The starting design is a 63-residue, three-helix minibinder that sits with all of its helices against RuvA, a subunit of the Holliday junction branch migration complex from Burkholderia thailandensis.

Target sequence: MIGRIAGTLLEKNPPRILVDCNGVGYEVDVPMSTFYNLPHTGEKVVLLTQLIVREDAHLLYGFLTPQERSTFRELLKITGVGARMALAVLSGMSVAELSQAVTLQDAARLTRVPGIGKKTAERLLLELKGKLGADLGPLAGAASPSDHAADILNALLALGYSEKEALAAIKNVPAGTGVSEGIKLSLKALSKA

Starting binder: NPYEERRREAEELLEILMRAAAKRYTPEEVREVDRNMQYIMEYTLDPELVARWFTYFLRELRQ

The two are predicted to dock like this:
Amino acid sequence: MIGRIAGTLLEKNPPRILVDCNGVGYEVDVPMSTFYNLPHTGEKVVLLTQLIVREDAHLLYGFLTPQERSTFRELLKITGVGARMALAVLSGMSVAELSQAVTLQDAARLTRVPGIGKKTAERLLLELKGKLGADLGPLAGAASPSDHAADILNALLALGYSEKEALAAIKNVPAGTGVSEGIKLSLKALSKA
Amino acid sequence: NPYEERRREAEELLEILMRAAAKRYTPEEVREVDRNMQYIMEYTLDPELVARWFTYFLRELRQ
Repeated sequence: MIGRIAGTLLEKNPPRILVDCNGVGYEVDVPMSTFYNLPHTGEKVVLLTQLIVREDAHLLYGFLTPQERSTFRELLKITGVGARMALAVLSGMSVAELSQAVTLQDAARLTRVPGIGKKTAERLLLELKGKLGADLGPLAGAASPSDHAADILNALLALGYSEKEALAAIKNVPAGTGVSEGIKLSLKALSKA
Repeated sequence: NPYEERRREAEELLEILMRAAAKRYTPEEVREVDRNMQYIMEYTLDPELVARWFTYFLRELRQ
């Protein structure tokens, strides 16, 4: 019914946004992967949408790409998967990452999403098999340890440290250290300086 | 209990990050980021995503 909206992005209150379309404010829930790629408030946005009508509500879900909306619709077809869970899956991983998890039948990947246990993850993998298609292609391997360093650096810069300070702190982080421990080590080093 | 352990780890990471932010940001800014991160924690406990979202919301304060 409502398949697309275009307007001014007024508010961002995860997972919900408010979009002003010529004086009508639409409340739209989006996957966090979509949320991350939204423009700043005050800027124009175009969303592909899916309306879900319940007895007590009209719920509008929004996406930046046809692939995101198509995947959301496939998730909704699965018994026991409602809009909330479909949103959670796409908030915890991209369409490409989900396609990879389905291709590899990687249940552990899906259980990383809060509210998705092993049994539900296995059901999702079984039901999505062959549904997400080869048009996404396989994804190359896991992120390298150097990707963790970039995440740590970006967090330290956002916290207000200079690039010089942040890089010096990262020297205390052994190669291959996870982001959580790397941030802890870096902040500890920065507090001593 | 792997799920509970991941949740505890994610909450510890967020607490450390919020404490660090309090040194450089106003209490109002810190509360706004914390509120947004509570929504994130409903969707992921992955430490990489927690850190990336934390960075995103701090940057959003600067617009």

Binder helix 1 lays L13, I16, L17 and A20 across a patch formed by target L159, S180, I183, K184 and L187. Helix 2 covers target P14 and M32 and reaches A88 and S91. Helix 3 spans both regions, with W53 and Y56 against target F35 and Y36, and F54 and L58 against target L159. Salt bridges include binder D46 to target R112, binder R52 to target D151, and binder E60 to target K12. All structures and binding effects here come from computation, with none measured in the lab. Each mutant of the binder is compared with its parent, the best design up to that point.

Y39L ranks about level with the starting design. The tyrosine rests against target P14, whereas leucine only grazes it. Aromatic rings often pair well with proline, but this contact seems to contribute little. The parent keeps Y39.

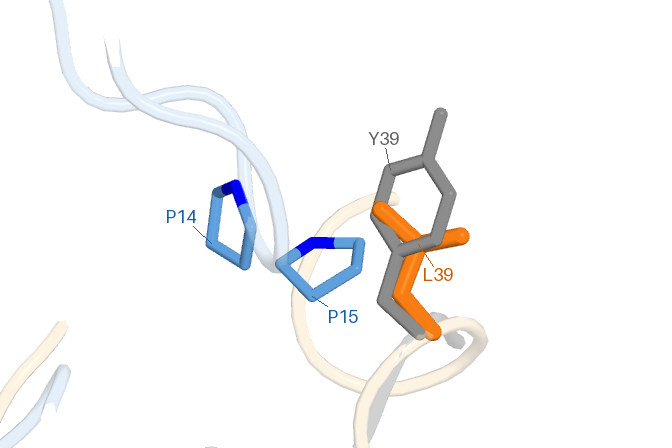
Y39L beside target P14 and P15, with the old side chain in gray, the new one in orange and target residues in blue. The close-ups each come from a single predicted structure, whose polar contacts are dashed; some don't hold up in repeat predictions, and the text doesn't count them.

Y43F is predicted to stabilize the complex. Removing the hydroxyl gives up a hydrogen bond to target R84, and the ring loses touch with target P15 and M32 while staying on A88 and S91. Lost contacts don't explain a gain, though the hydroxyl may cost more to strip of water than its bond repays. F43 is carried forward.

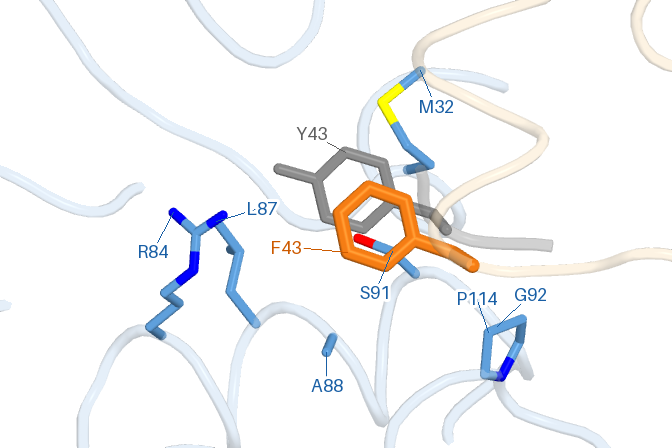
Y43F among target residues including M32, R84, A88 and S91.

Combining the reversion F43Y with Y56H gives a predicted loss. The restored tyrosine touches target L87 as well as A88 and S91. Histidine keeps target Y36 but loses the F35 contact and the hydrogen bond to K12, while binder E48 gains a bond to target H148. Undoing the earlier gain probably contributes, and the smaller, more polar ring at 56 may too. Neither mutation is kept.

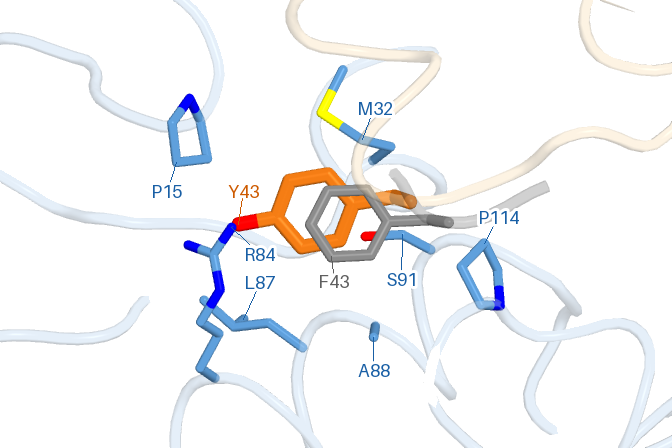
F43Y with nearby target residues, including L87, A88 and S91.

The triple mutant R6W, Y56E, Q63N ranks far lower than the parent. Tryptophan still lies against target R112 and removes a pairing of like charges, but it loses the arginine's hydrogen bond to that residue's backbone. E56 makes no lasting contact where tyrosine engaged target K12, F35 and Y36, and the shorter N63 lets go of target H40. A carboxylate is a poor match for an aromatic patch, although any of these changes could share the blame.

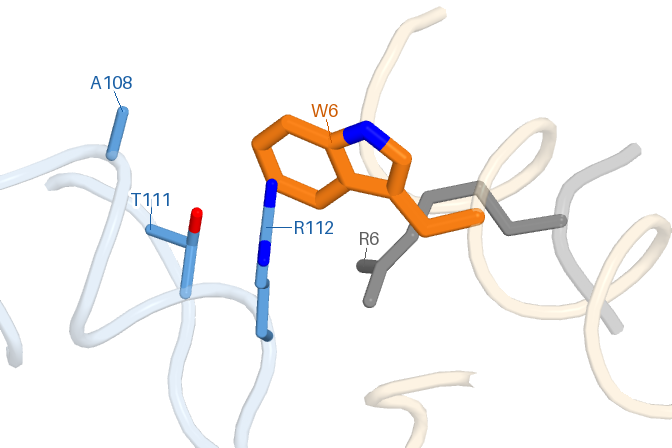
R6W next to target A108, T111 and R112.

T55V leaves predicted binding essentially unchanged. Threonine touches target N154 and hydrogen-bonds to the backbone of A155. Valine, similar in shape but nonpolar, sits against both and adds target A158. Elsewhere, binder Y25 and L58 lose contact with target L159, and binder R59 loses its bond to target N154. The changes appear to cancel, and T55 stays.

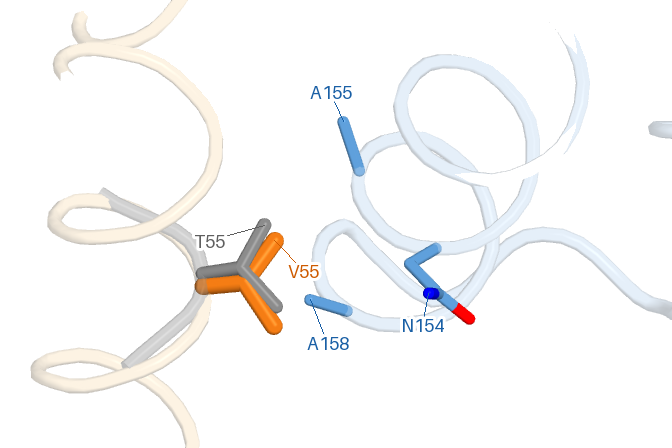
T55V facing target N154, A155 and A158.

Y56L is predicted to weaken binding sharply. Leucine retains the contact with target Y36 but loses both F35 and the hydrogen bond to K12. As a single mutation, this ties the loss to position 56. Hydrophobicity alone is apparently not enough there, though this mutant cannot separate the value of the ring from that of the hydroxyl.

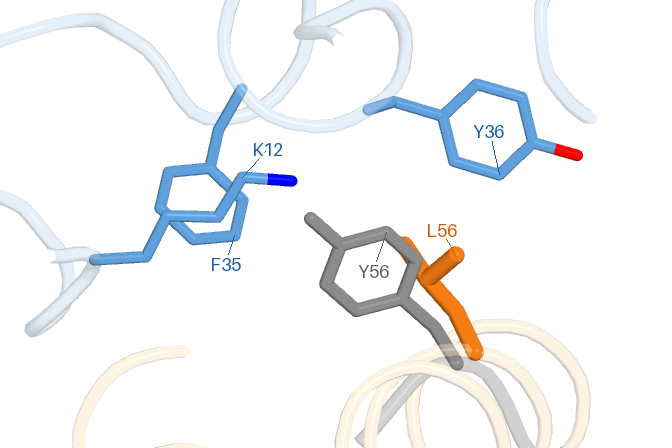
Y56L beside target K12, F35 and Y36.

Pairing Y56H with L58A produces a large predicted loss. Histidine again holds only target Y36, and the bond from binder E48 to target H148 reappears. L58 had covered target A158 and L159, while alanine just skims A158. Helix 3 thus gives up nonpolar contact in separate places, a plausible reason for the size of the drop.

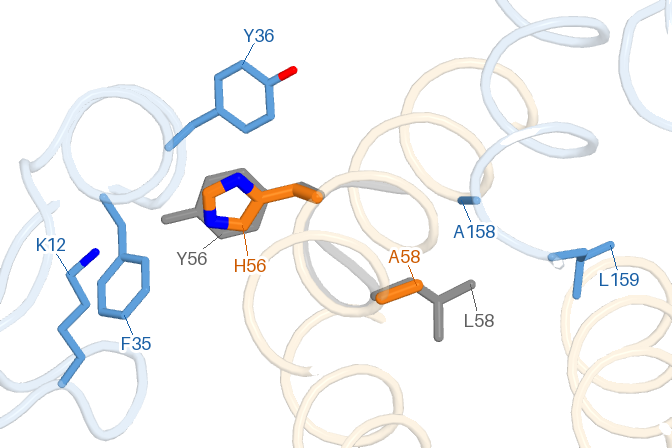
Y56H and L58A with target K12, F35, Y36, A158 and L159.

Together, E32K, E48P and A51V are predicted to strengthen binding. Alanine hardly reached target V179 and I183, but valine settles against both, and against D151. Proline keeps the contact with target V179, loses H148, and sits near the start of helix 3, where its rigid backbone is usually tolerated. K32 only brushes target N13, where glutamate had no lasting contact, and binder T55 now rests on target A155. Better filling by V51 is an attractive explanation, but it isn't isolated. All three mutations enter the parent.

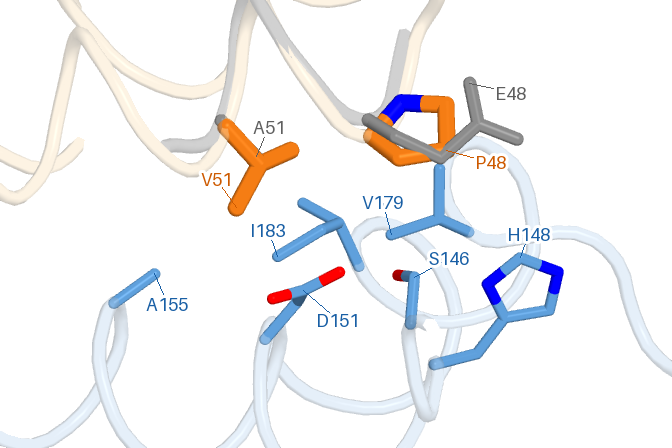
E48P and A51V near target residues including H148, D151, V179 and I183.

A mutant carrying Y25F, P47N and Y56F ranks lower than this new parent. F25 trades a hydrogen bond to the backbone of target A158 for contact with L159, which binder R24 also engages. F56 stays on target F35 and Y36 but cannot bond to K12. Position 47 remains at the fringe of target V179 and S180. The cost could lie in the missing hydroxyls or in losing a proline that may help set up helix 3.

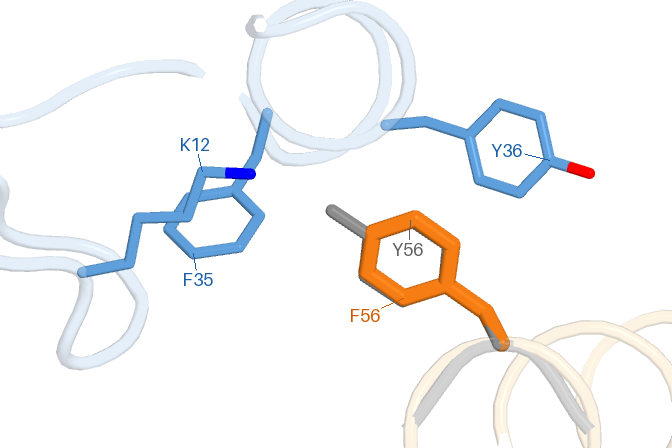
Y56F alongside target K12, F35 and Y36.

A20I with T55M is predicted to destabilize the complex severely. Both larger side chains keep the same target partners: L159 and L187 for position 20, N154 and A155 for position 55. However, binder L13 and L17 come away from target I183, and binder V51 from target D151, although binder R52 gains target Y36. This suggests that extra bulk at one or both sites props the surfaces apart.

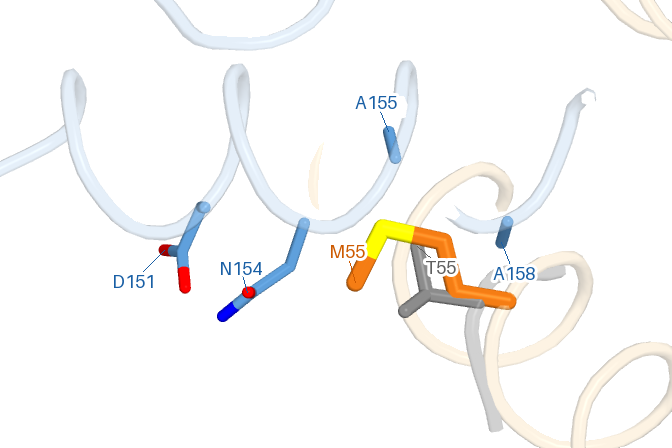
T55M with target D151, N154, A155 and A158.

E42Q plus Y56F brings a predicted gain. Position 42 has only a glancing contact with target P114 before and after, so the contacts say little about removing its charge. F56 preserves the aromatic packing with target F35 and Y36 while dropping the bond to K12. Neither mutation can take sole credit, but that bond looks dispensable here, which points to the missing ring as leucine's problem at 56. Both mutations are carried forward.

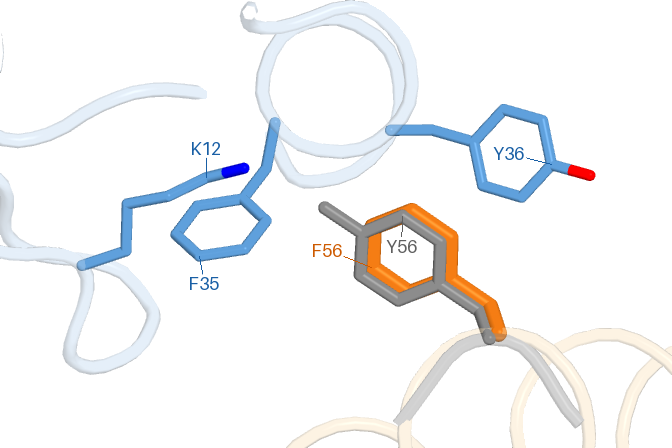
Y56F and its target neighbors K12, F35 and Y36.

With Y25M, F43S and L58M, the design ranks far lower. M25 loses the tyrosine's hold on target A158 and L159, and the small, polar S43 keeps target S91 but no longer covers A88. M58 preserves leucine's contacts with target A158 and L159, while binder R6 loses its bond to the backbone of target R112. Removing the rings at 25 and 43 seems the likelier cause, though their shares are unknown.

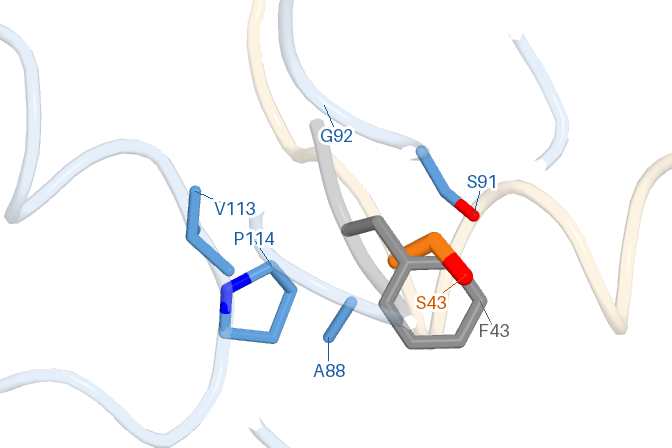
F43S near target residues including A88, S91 and P114.

The combination of P48E, V50I and T55V is predicted to weaken binding. Glutamate touches target H148 and V179, as proline does in the current parent, and position 50 has no lasting target contact either way. V55 again adds target A158. Binder E12 gains target K184, and target V179 picks up binder P47 but loses binder V51. These contacts offer no clear explanation. Since T55V was neutral in an earlier parent, I suspect lost rigidity at 48 or altered internal packing at 50.

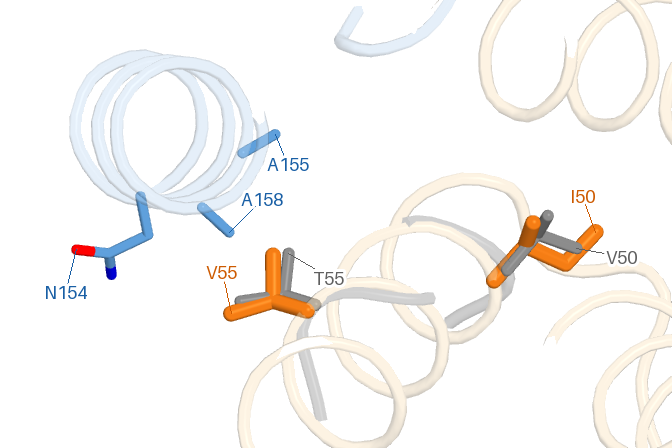
T55V and V50I, shown with target N154, A155 and A158.

R24T makes no appreciable difference to the ranking. Arginine leans on target Y161, whereas the shorter threonine hydrogen-bonds to the backbone of target L159. One modest interaction seems to replace another, and R24 stays.

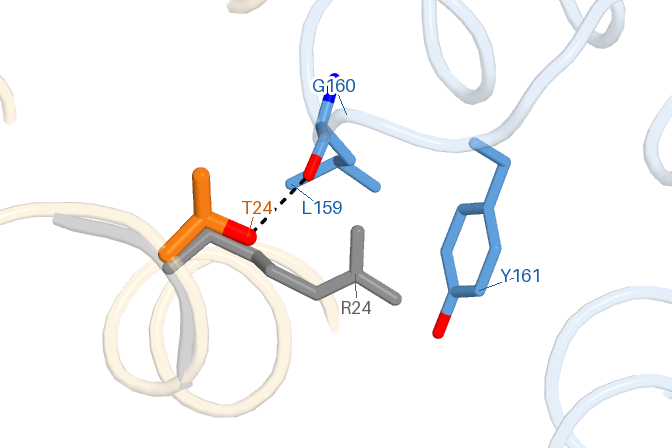
R24T beside target L159, G160 and Y161.

Y25F on its own ranks alongside the parent and is not adopted. The ring stays on target L159, and losing the hydrogen bond to the backbone of A158 has little predicted cost. With Y56F also present in a higher-ranking mutant, P47N becomes the main suspect in the earlier Y25F, P47N, Y56F loss, although the backgrounds differ.

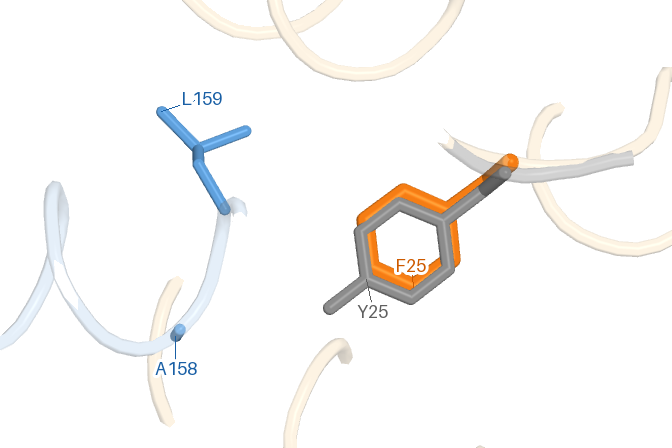
Y25F next to target A158 and L159.

The best design overall carries E32K, E42Q, Y43F, E48P, A51V and Y56F. It ranks far higher than the starting design, and its interface is modelled with confidence.

Final binder: NPYEERRREAEELLEILMRAAAKRYTPEEVRKVDRNMQYIMQFTLDPPLVVRWFTFFLRELRQ

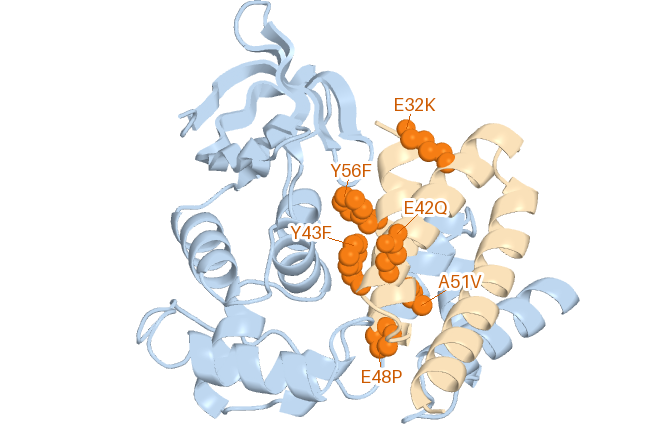
The final complex, with the target in pale blue, the binder in pale orange and side chains that differ from the start as orange spheres.

Against RuvA, the predictions favor a binder with well-fitted nonpolar side chains. The clearest preference is for phenylalanine or tyrosine at binder 56, spanning target F35 and Y36. At binder 43, phenylalanine is preferred to tyrosine over target A88 and S91. The target patch around L159, V179, I183 and L187 is covered by binder L13, L17, A20, V51, F54 and L58, with P47 and P48 at the start of helix 3, though the support for these comes from contacts and combined mutations. Salt bridges from binder D46, R52 and E60 persist but are untested.

There is predicted latitude for threonine at binder 24, phenylalanine at 25, leucine at 39 and valine at 55, and the hydroxyl hydrogen bonds at 25, 43, 55 and 56 all appear expendable. The predictions argue most directly against leucine at 56. On the less certain evidence of combined mutants, they also disfavor histidine or glutamate there, small side chains at 43 or 58, and adding bulk at 20 and 55 together.